# A nanobody against a Spirochaetaceae protein acetyllysine N-acetyltransferase

A phenylalanine on a target loop is the landmark of this site, touched by both CDR1 and CDR3 of the starting nanobody. It belongs to protein acetyllysine N-acetyltransferase from Spirochaetaceae, and the sequence shown may be just one domain of that protein. Every structure and binding outcome here is computed rather than measured.

Target sequence: MSQNKTLNPDLLKLLKESGNILVVTGAGISTSAGIIDFRSPGGLYSVAVERYNLPYPEAIFDIAYFHKNPAPFFRLSAELLLADIKPTPCHHFLVDLEAKGKIGILVTQNIDMLHEKAGSKHVIECHGSYRTGRCLSCGKRFEYKDFSGPLLKGEIPYCKCGGIIKPDVVFFGESLPESFMSLFYRRPKVDLLLVLGTSLTVQPVSSFALDYAPRIPSILVNRDPTPYDGRFSYVHHGELDDFAQQAWDNVLR

Starting nanobody: QVQLVESGGGMVQPGGSLRLSCAASGFTVRDYPMSWVRRAPGKGPEWVSVISSGAGYTSYADSVEGRFTISRDNAKNTLYLQMNSLKPEDTALYYCARHSLEFAGSFHYWGQGTQVTVSS

Predicted structure:
């Protein structure tokens, strides 16, 4: 019943008519790309803890541990970055929406850089990514191309000042990026909330999105039901790839 | 049901000290990274400190390092924040938060908060 269900025509009309969409994406948009899941069997935590003999499960993304032993993070990073993961149909759909000028703000919980790899120009990565990095000694900012050589070899990249270049993946013990946190103050006006591939169970991103959901037209697309389905104007439970294909055919053609 | 209840806030003069407590129920605090987060008037949430799961490494925001100490008592299932040398800019509503294990820097649960006011 729900797997191959056609999209609600009113949902599609809303997408077509909107011109300033707030988009929020989570891990569900990337599942068909084969993205490593932190919690599942064989996921990031189980692989990292066992392989690198970590003292606790989250240590590989813990800023205090990183200062003491950065090498495990860089070795794991090489494995993650050398995986040949490609953007999904839903990532490409969002690029096309942006090209039509329909996206006001795109916020992602993901660190996989697939929005950027698909061609999205303006992405707020609220948990950071490997796309940029900073020297821990002098604070100099680097783009991926400036430190990817050592990074892809599993080596520690160094600034000319001698400090470690840390990719801007948000660790335990670090603040979320100001580009995202400022949205709580600015509260930009948008005409549609589109939530893709997240159950909205993690703060503060969930509170940011849920403040909009009952106040403007809102669409939630997720494989599974969420605790917040009732807050949205339209909810579609199904695969994000199928959603993207139907939406592209009906909204962008 | 996961619940976090903060206490120990109040009014204090600059240079003073307070100890905040967070009583947790519905989960074991040792098993999760735990943080203190604060929200000053007119600002968004600001992370203050984290203690990692298990025996626990600690980390602090630059603005509080050397003045604040996070700790927990696993037998009492309680998280603490010892705040020394308080400044007017420490005035905020302080929350105890349990981290998402999936997304560093994000939290599944936080409490109602306890108000700290440092009067000039």
């Amino acid at each position: 019943m729900s797997q191959n269900k056609t999209l609600n025509p009113d949902l599609l009309k809303l997408l077509k008519e909107s011109g300033n969409i707030l988009v929020v994406t989570g891990a569900g948009i990337s599942t068909s790309a084969g993205i490593i899941d932190f919690r599942s069997p064989g996921g990031l935590y189980s692989v990292a803890v066992e392989r690198y003999n970590l003292p606790y499960p989250e240590a590989i993304f813990d800023i205090a541990y990183f200062h003491k032993n950065p090498a495990p993070f860089f070795r794991l990073s090489a494995e993650l970055l050398l995986a040949d993961i490609k953007p999904t149909p839903c990532h490409h759909f969002l690029v096309d929406l942006e090209a039509k000028g329909k996206i006001g703000i795109l916020v992602t919980q993901n660190i996989d850089m697939l929005h950027e790899k698909a061609g999205s120009k303006h992405v707020i990565e609220c948990h950071g990514s490997y796309r940029t990095g900073r020297c821990l000694s002098c604070g100099k900012r680097f783009e991926y191309k400036d430190f990817s050589g050592p990074l892809l070899k599993g080596e520690i990249p160094y600034c000319k000042c001698g400090g470690i270049i840390k990719p801007d993946v948000v660790f335990f013990g670090e603040s979320l990026p100001e580009s995202f946190m400022s949205l709580f103050y600015r509260r930009p006006k948008v005409d549609l909330l589109l939530v893709l591939g997240t159950s909205l169970t993690v703060q503060p991103v969930s509170s940011f999105a849920l403040d909009y959901a009952p106040r403007i037209p809102s669409i939630l697309v997720n494989r599974d039901p969420t605790p917040y389905d009732g807050r949205f104007s339209y909810v579609h439970h199904g695969e994000l790839d199928d959603f993207a294909q139907q939406a592209w055919d009906n909204v962008l053609r | 049901q996961v619940q976090l209840v903060e206490s120990g806030g109040g009014m204090v003069q600059p240079g003073g000290s307070l100890r905040l407590s967070c009583a947790a129920s519905g989960f074991t605090v040792r098993d999760y990274p735990m943080s203190w987060v604060r929200r000053a008037p007119g600002k968004g949430p600001e992370w203050v400190s984290v203690i990692s799961s298990g025996a626990g490494y600690t980390s602090y925001a630059d603005s509080v390092e050397g003045r604040f100490t996070i700790s927990r008592d696993n037998a009492k299932n309680t998280l603490y924040l010892q705040m020394n040398s308080l400044k007017p800019e420490d005035t905020a509503l302080y929350y105890c938060a349990r981290h998402s294990l999936e997304f560093a820097g994000s939290f599944h649960y936080w409490g109602q908060g306890t108000q700290v006011t440092v009067s000039s």

Numbering runs sequentially along each chain, without an antibody numbering scheme. Each candidate is ranked against the running best, initially the starting nanobody.

## 1. E102D

Shortening this CDR3 side chain with E102D is expected to hurt. Binder E102 rests against target R39 and forms a salt bridge with it, despite the nearby negative charge of target D37. With aspartate, no reliable bound arrangement emerges. The charge is unchanged, so reach probably matters here.

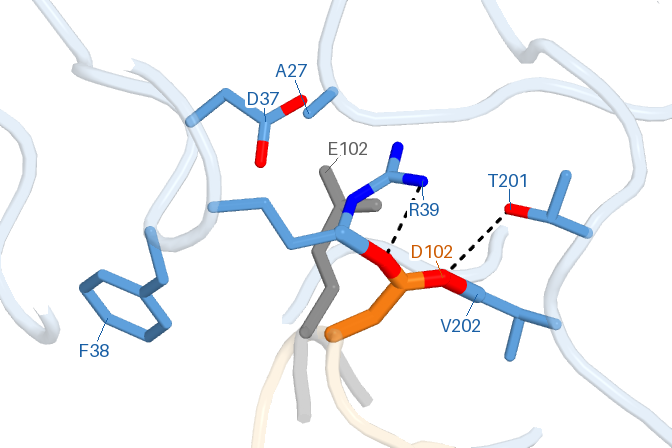
E102D, with the old side chain in gray, the new one in orange, and target residues including D37 and R39 in blue. In every panel, a dashed line is a polar contact in that particular model; some don't hold up in repeat predictions, and the text doesn't count them.

## 2. H99N

H99N, also in CDR3, is expected to help greatly, and this candidate becomes the running best. Asparagine lies against target F172 just as histidine does, while elsewhere binder Y57 gains contact with target A64. The smaller amide may let the nanobody settle more comfortably, although these contacts hardly explain so large a gain.

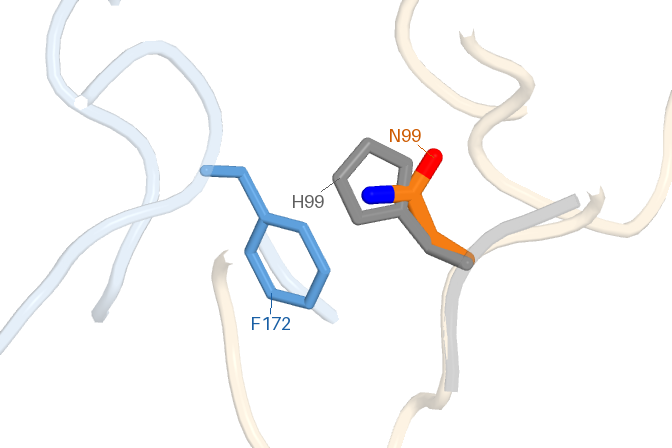
H99N beside target F172.

## 3. S53K

In CDR2, S53K is expected to hurt badly. Binder S53 hydrogen-bonds to target E58 through both its backbone and its hydroxyl, whereas the lysine variant cannot be placed with confidence. A positive charge beside glutamate looks attractive, but a long, flexible side chain probably cannot reproduce serine's close fit.

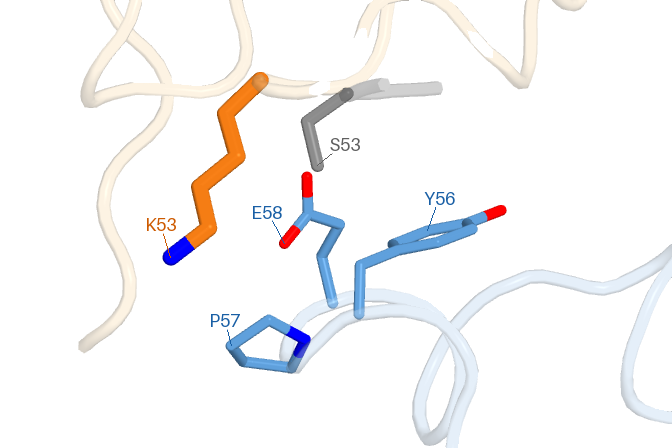
S53K with target Y56, P57 and E58.

## 4. S106M

The CDR3 substitution S106M is expected to hurt severely. Binder S106, which hydrogen-bonds to target H127 and Q203 in the starting model, only grazes target H127, V202, Q203 and P204 in the running best. Methionine yields no dependable complex. Light contact need not mean spare room, and the larger side chain may crowd these neighbors.

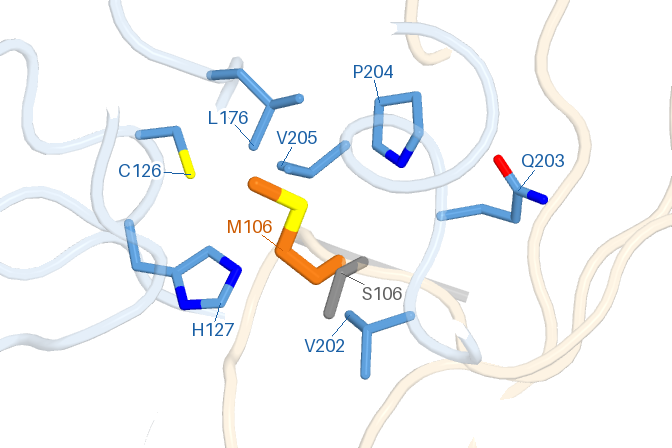
S106M among target residues including H127, V202, Q203 and P204.

## 5. S59Y

Placing a ring in CDR2 with S59Y is expected to hurt. Serine touches target G173. Tyrosine keeps that contact, extends across target D62, I63 and A64, and hydrogen-bonds to D62 and the backbone of A64. Farther away, the binder's own R39 gains a salt bridge with target D211 but approaches the like charge of target R187.

Meanwhile, binder S52 loses target Y56, and binder Y57 loses target A64 and K68. The disturbance to the rest of CDR2 seems to outweigh the new interactions.

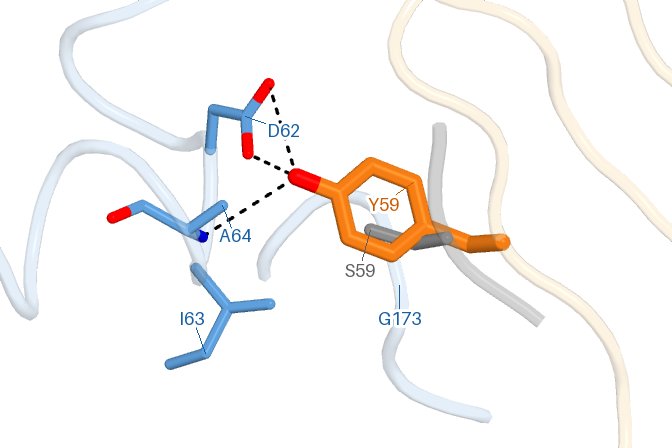
S59Y with target D62, I63, A64 and G173.

## 6. A104L+G105V

Together, A104L+G105V are expected to hurt a great deal. In CDR3, binder A104 sits against target F171 and F172, while binder G105 brushes target V170, F171, E174, L176 and P204. With both enlarged, the nanobody has no convincing position on the target. Crowding or the loss of glycine's backbone freedom could be responsible, and neither substitution can be blamed separately.

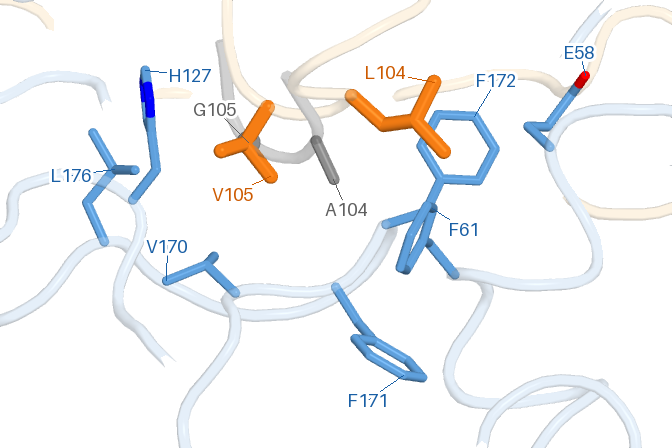
A104L+G105V with target residues including V170, F171, F172 and L176.

## 7. S100D

S100D adds a negative charge to CDR3 and is expected to hurt substantially. Serine makes only glancing contact with target F172 and V202. Aspartate presses more closely on V202, and binder Y57 loses its contact with target A64. A likely cost is stripping water from a carboxylate beside a nonpolar side chain that offers nothing in return.

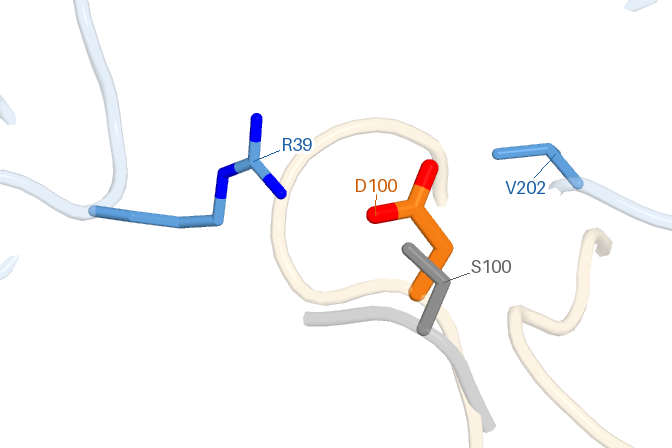
S100D near target R39 and V202.

## 8. S53L

With S53L, the change to CDR2 is expected to hurt sharply. Leucine lacks the hydroxyl that binder S53 offers target E58, and no trustworthy complex results. Since lysine also fares poorly, the position appears to need a small hydrogen-bonding residue.

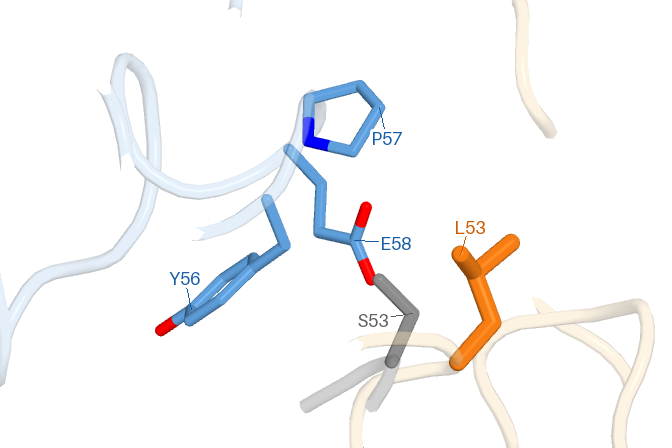
S53L with target Y56, P57 and E58.

## 9. S52D

The neighboring substitution S52D is expected to hurt heavily. Binder S52 lies against target Y56, but the placement of the aspartate variant is too uncertain to read contacts from. Target E58 and D62 are nearby, which makes charge repulsion a plausible cause.

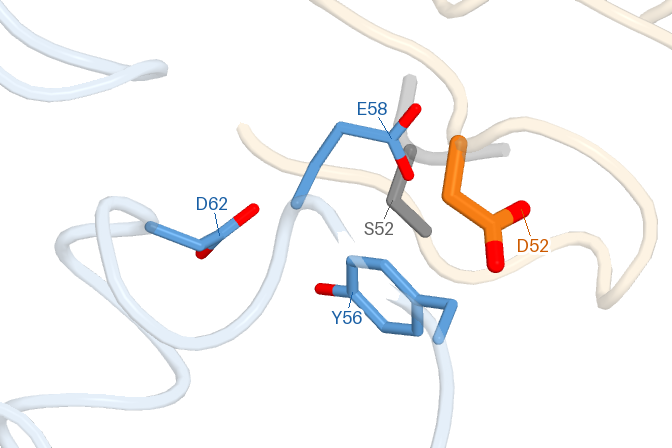
S52D with target Y56, E58 and D62.

## 10. A55V

A55V is expected to help, and it joins H99N in the running best. Both alanine and valine at this CDR2 position touch target Y56. The partner is unchanged, but valine's branched, nonpolar side chain may cover the aromatic ring more fully.

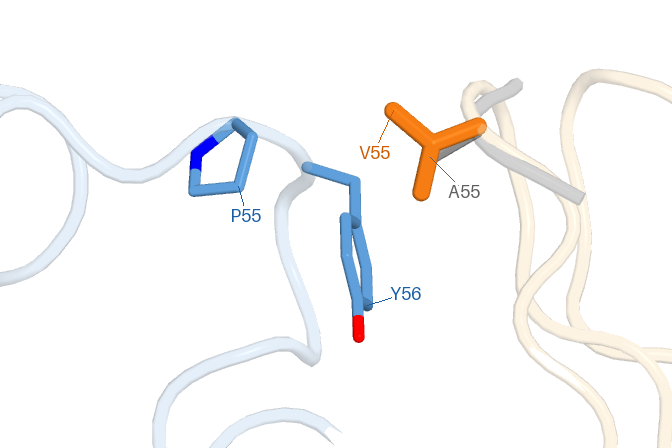
A55V beside target P55 and Y56.

## 11. F103M

Removing a CDR3 ring through F103M is expected to hurt greatly. Binder F103 contacts target Q109, H127 and V202, of which methionine retains only H127. A salt bridge appears between binder R39 and target D211 without rescuing the candidate. Both side chains are hydrophobic, so the broad, rigid shape of phenylalanine is probably what suits this spot.

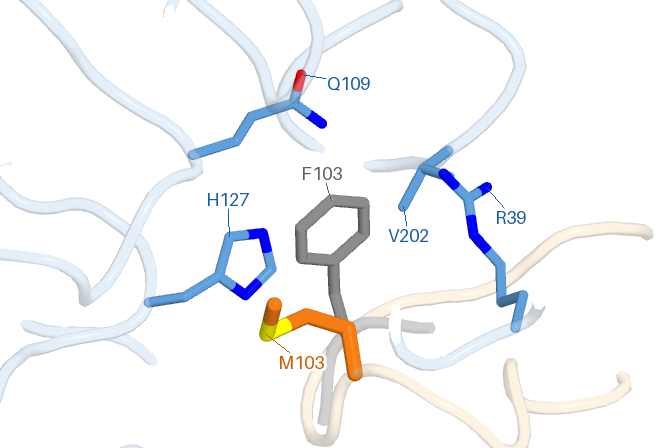
F103M among target R39, Q109, H127 and V202.

## 12. A104P

A104P is expected to help and is carried forward with H99N+A55V. In the preceding running best, binder A104 touches target V170, F171 and F172, and its backbone hydrogen-bonds to target H127. Proline gives up that bond and the V170 contact, keeps both phenylalanines, and reaches target R39.

Its compact ring may steady CDR3 in a suitable shape. That would fit the poor result with bulkier leucine, although leucine is tested only alongside G105V.

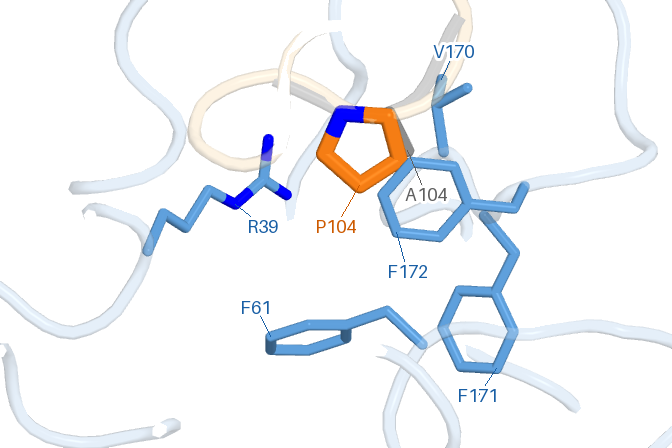
A104P with target R39, F61, V170, F171 and F172.

## 13. G54E+H108Q

The pair G54E+H108Q is expected to help, so both substitutions enter the running best. In CDR2, binder G54 has no steady partner, whereas glutamate leans on target Y56. In CDR3, binder H108 skims target T201 and V202, and glutamine skims only T201. Extra packing around Y56 is a reasonable explanation, but neither change is tested alone.

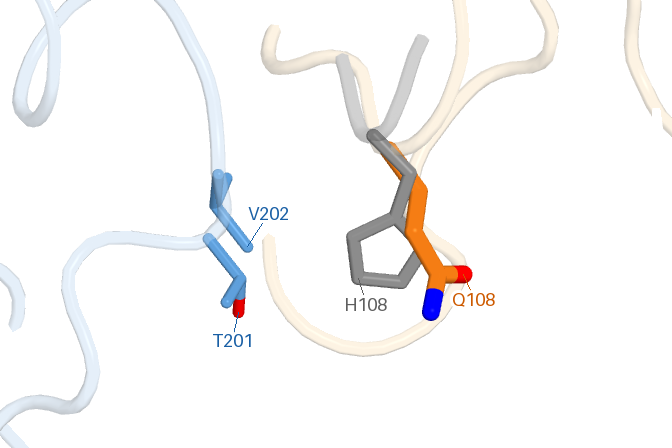
H108Q near target T201 and V202.

## 14. E102Y

Exchanging an acid for an aromatic ring with E102Y is expected to hurt. In the running best, binder E102 lies along target R39. Tyrosine keeps that contact and adds target S40, P41 and Y45, but binder F103 loses target Q109. Taken with E102D, this suggests that glutamate's length and charge together suit R39 while leaving the neighboring phenylalanine well seated.

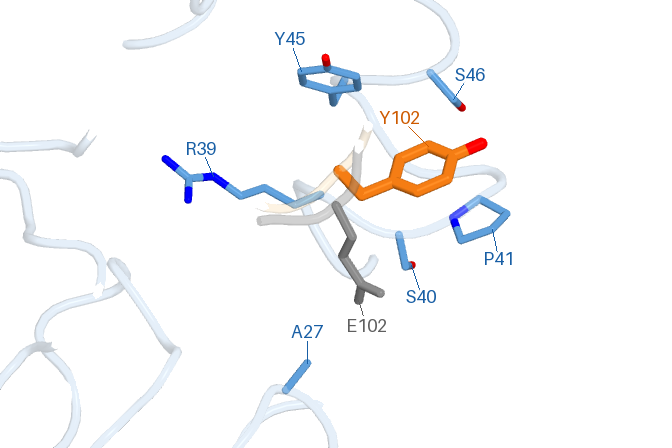
E102Y with target residues including R39, S40, P41 and Y45.

## The resulting design and what the target wants

The overall best carries G54E+V55 in CDR2, the valine coming from A55V, and H99N+A104P+H108Q in CDR3. It ranks far above the starting nanobody, and its interface is predicted with confidence.

Final nanobody: QVQLVESGGGMVQPGGSLRLSCAASGFTVRDYPMSWVRRAPGKGPEWVSVISSEVGYTSYADSVEGRFTISRDNAKNTLYLQMNSLKPEDTALYYCARNSLEFPGSFQYWGQGTQVTVSS

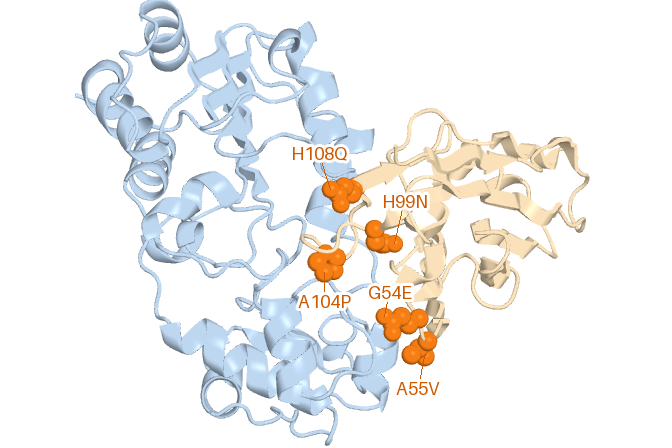
The whole final complex, with the target in pale blue, the binder in pale orange, and side chains that differ from the start as orange spheres.

In CDR3, the predictions favor compact residues around target F172: asparagine at binder position 99 and proline at 104, which also meets target F61 and F171 in the final model. They favor glutamate at binder 102 against target R39, and phenylalanine at binder 103 across target Q109, H127 and V202. Binder S106 supplies a small polar group that hydrogen-bonds to target H127 and the backbone of Q203. Backbone hydrogen bonds also link binder L101 to target Y45 and binder F107 to target Q203, though these positions are never varied. Nor are binder P33, P45, W47 and W110, which add packing from CDR1 and the framework.

In CDR2, the predictions favor serine at binder 53 for hydrogen bonding to target E58, with binder S52, E54, V55 and Y57 gathered around target Y56. They disfavor bulk at binder positions 53, 59 and 106, leucine and valine together at 104 and 105, and aspartate at 52, 100 or 102. They also argue against large side chains that gain contacts of their own while unseating their neighbors.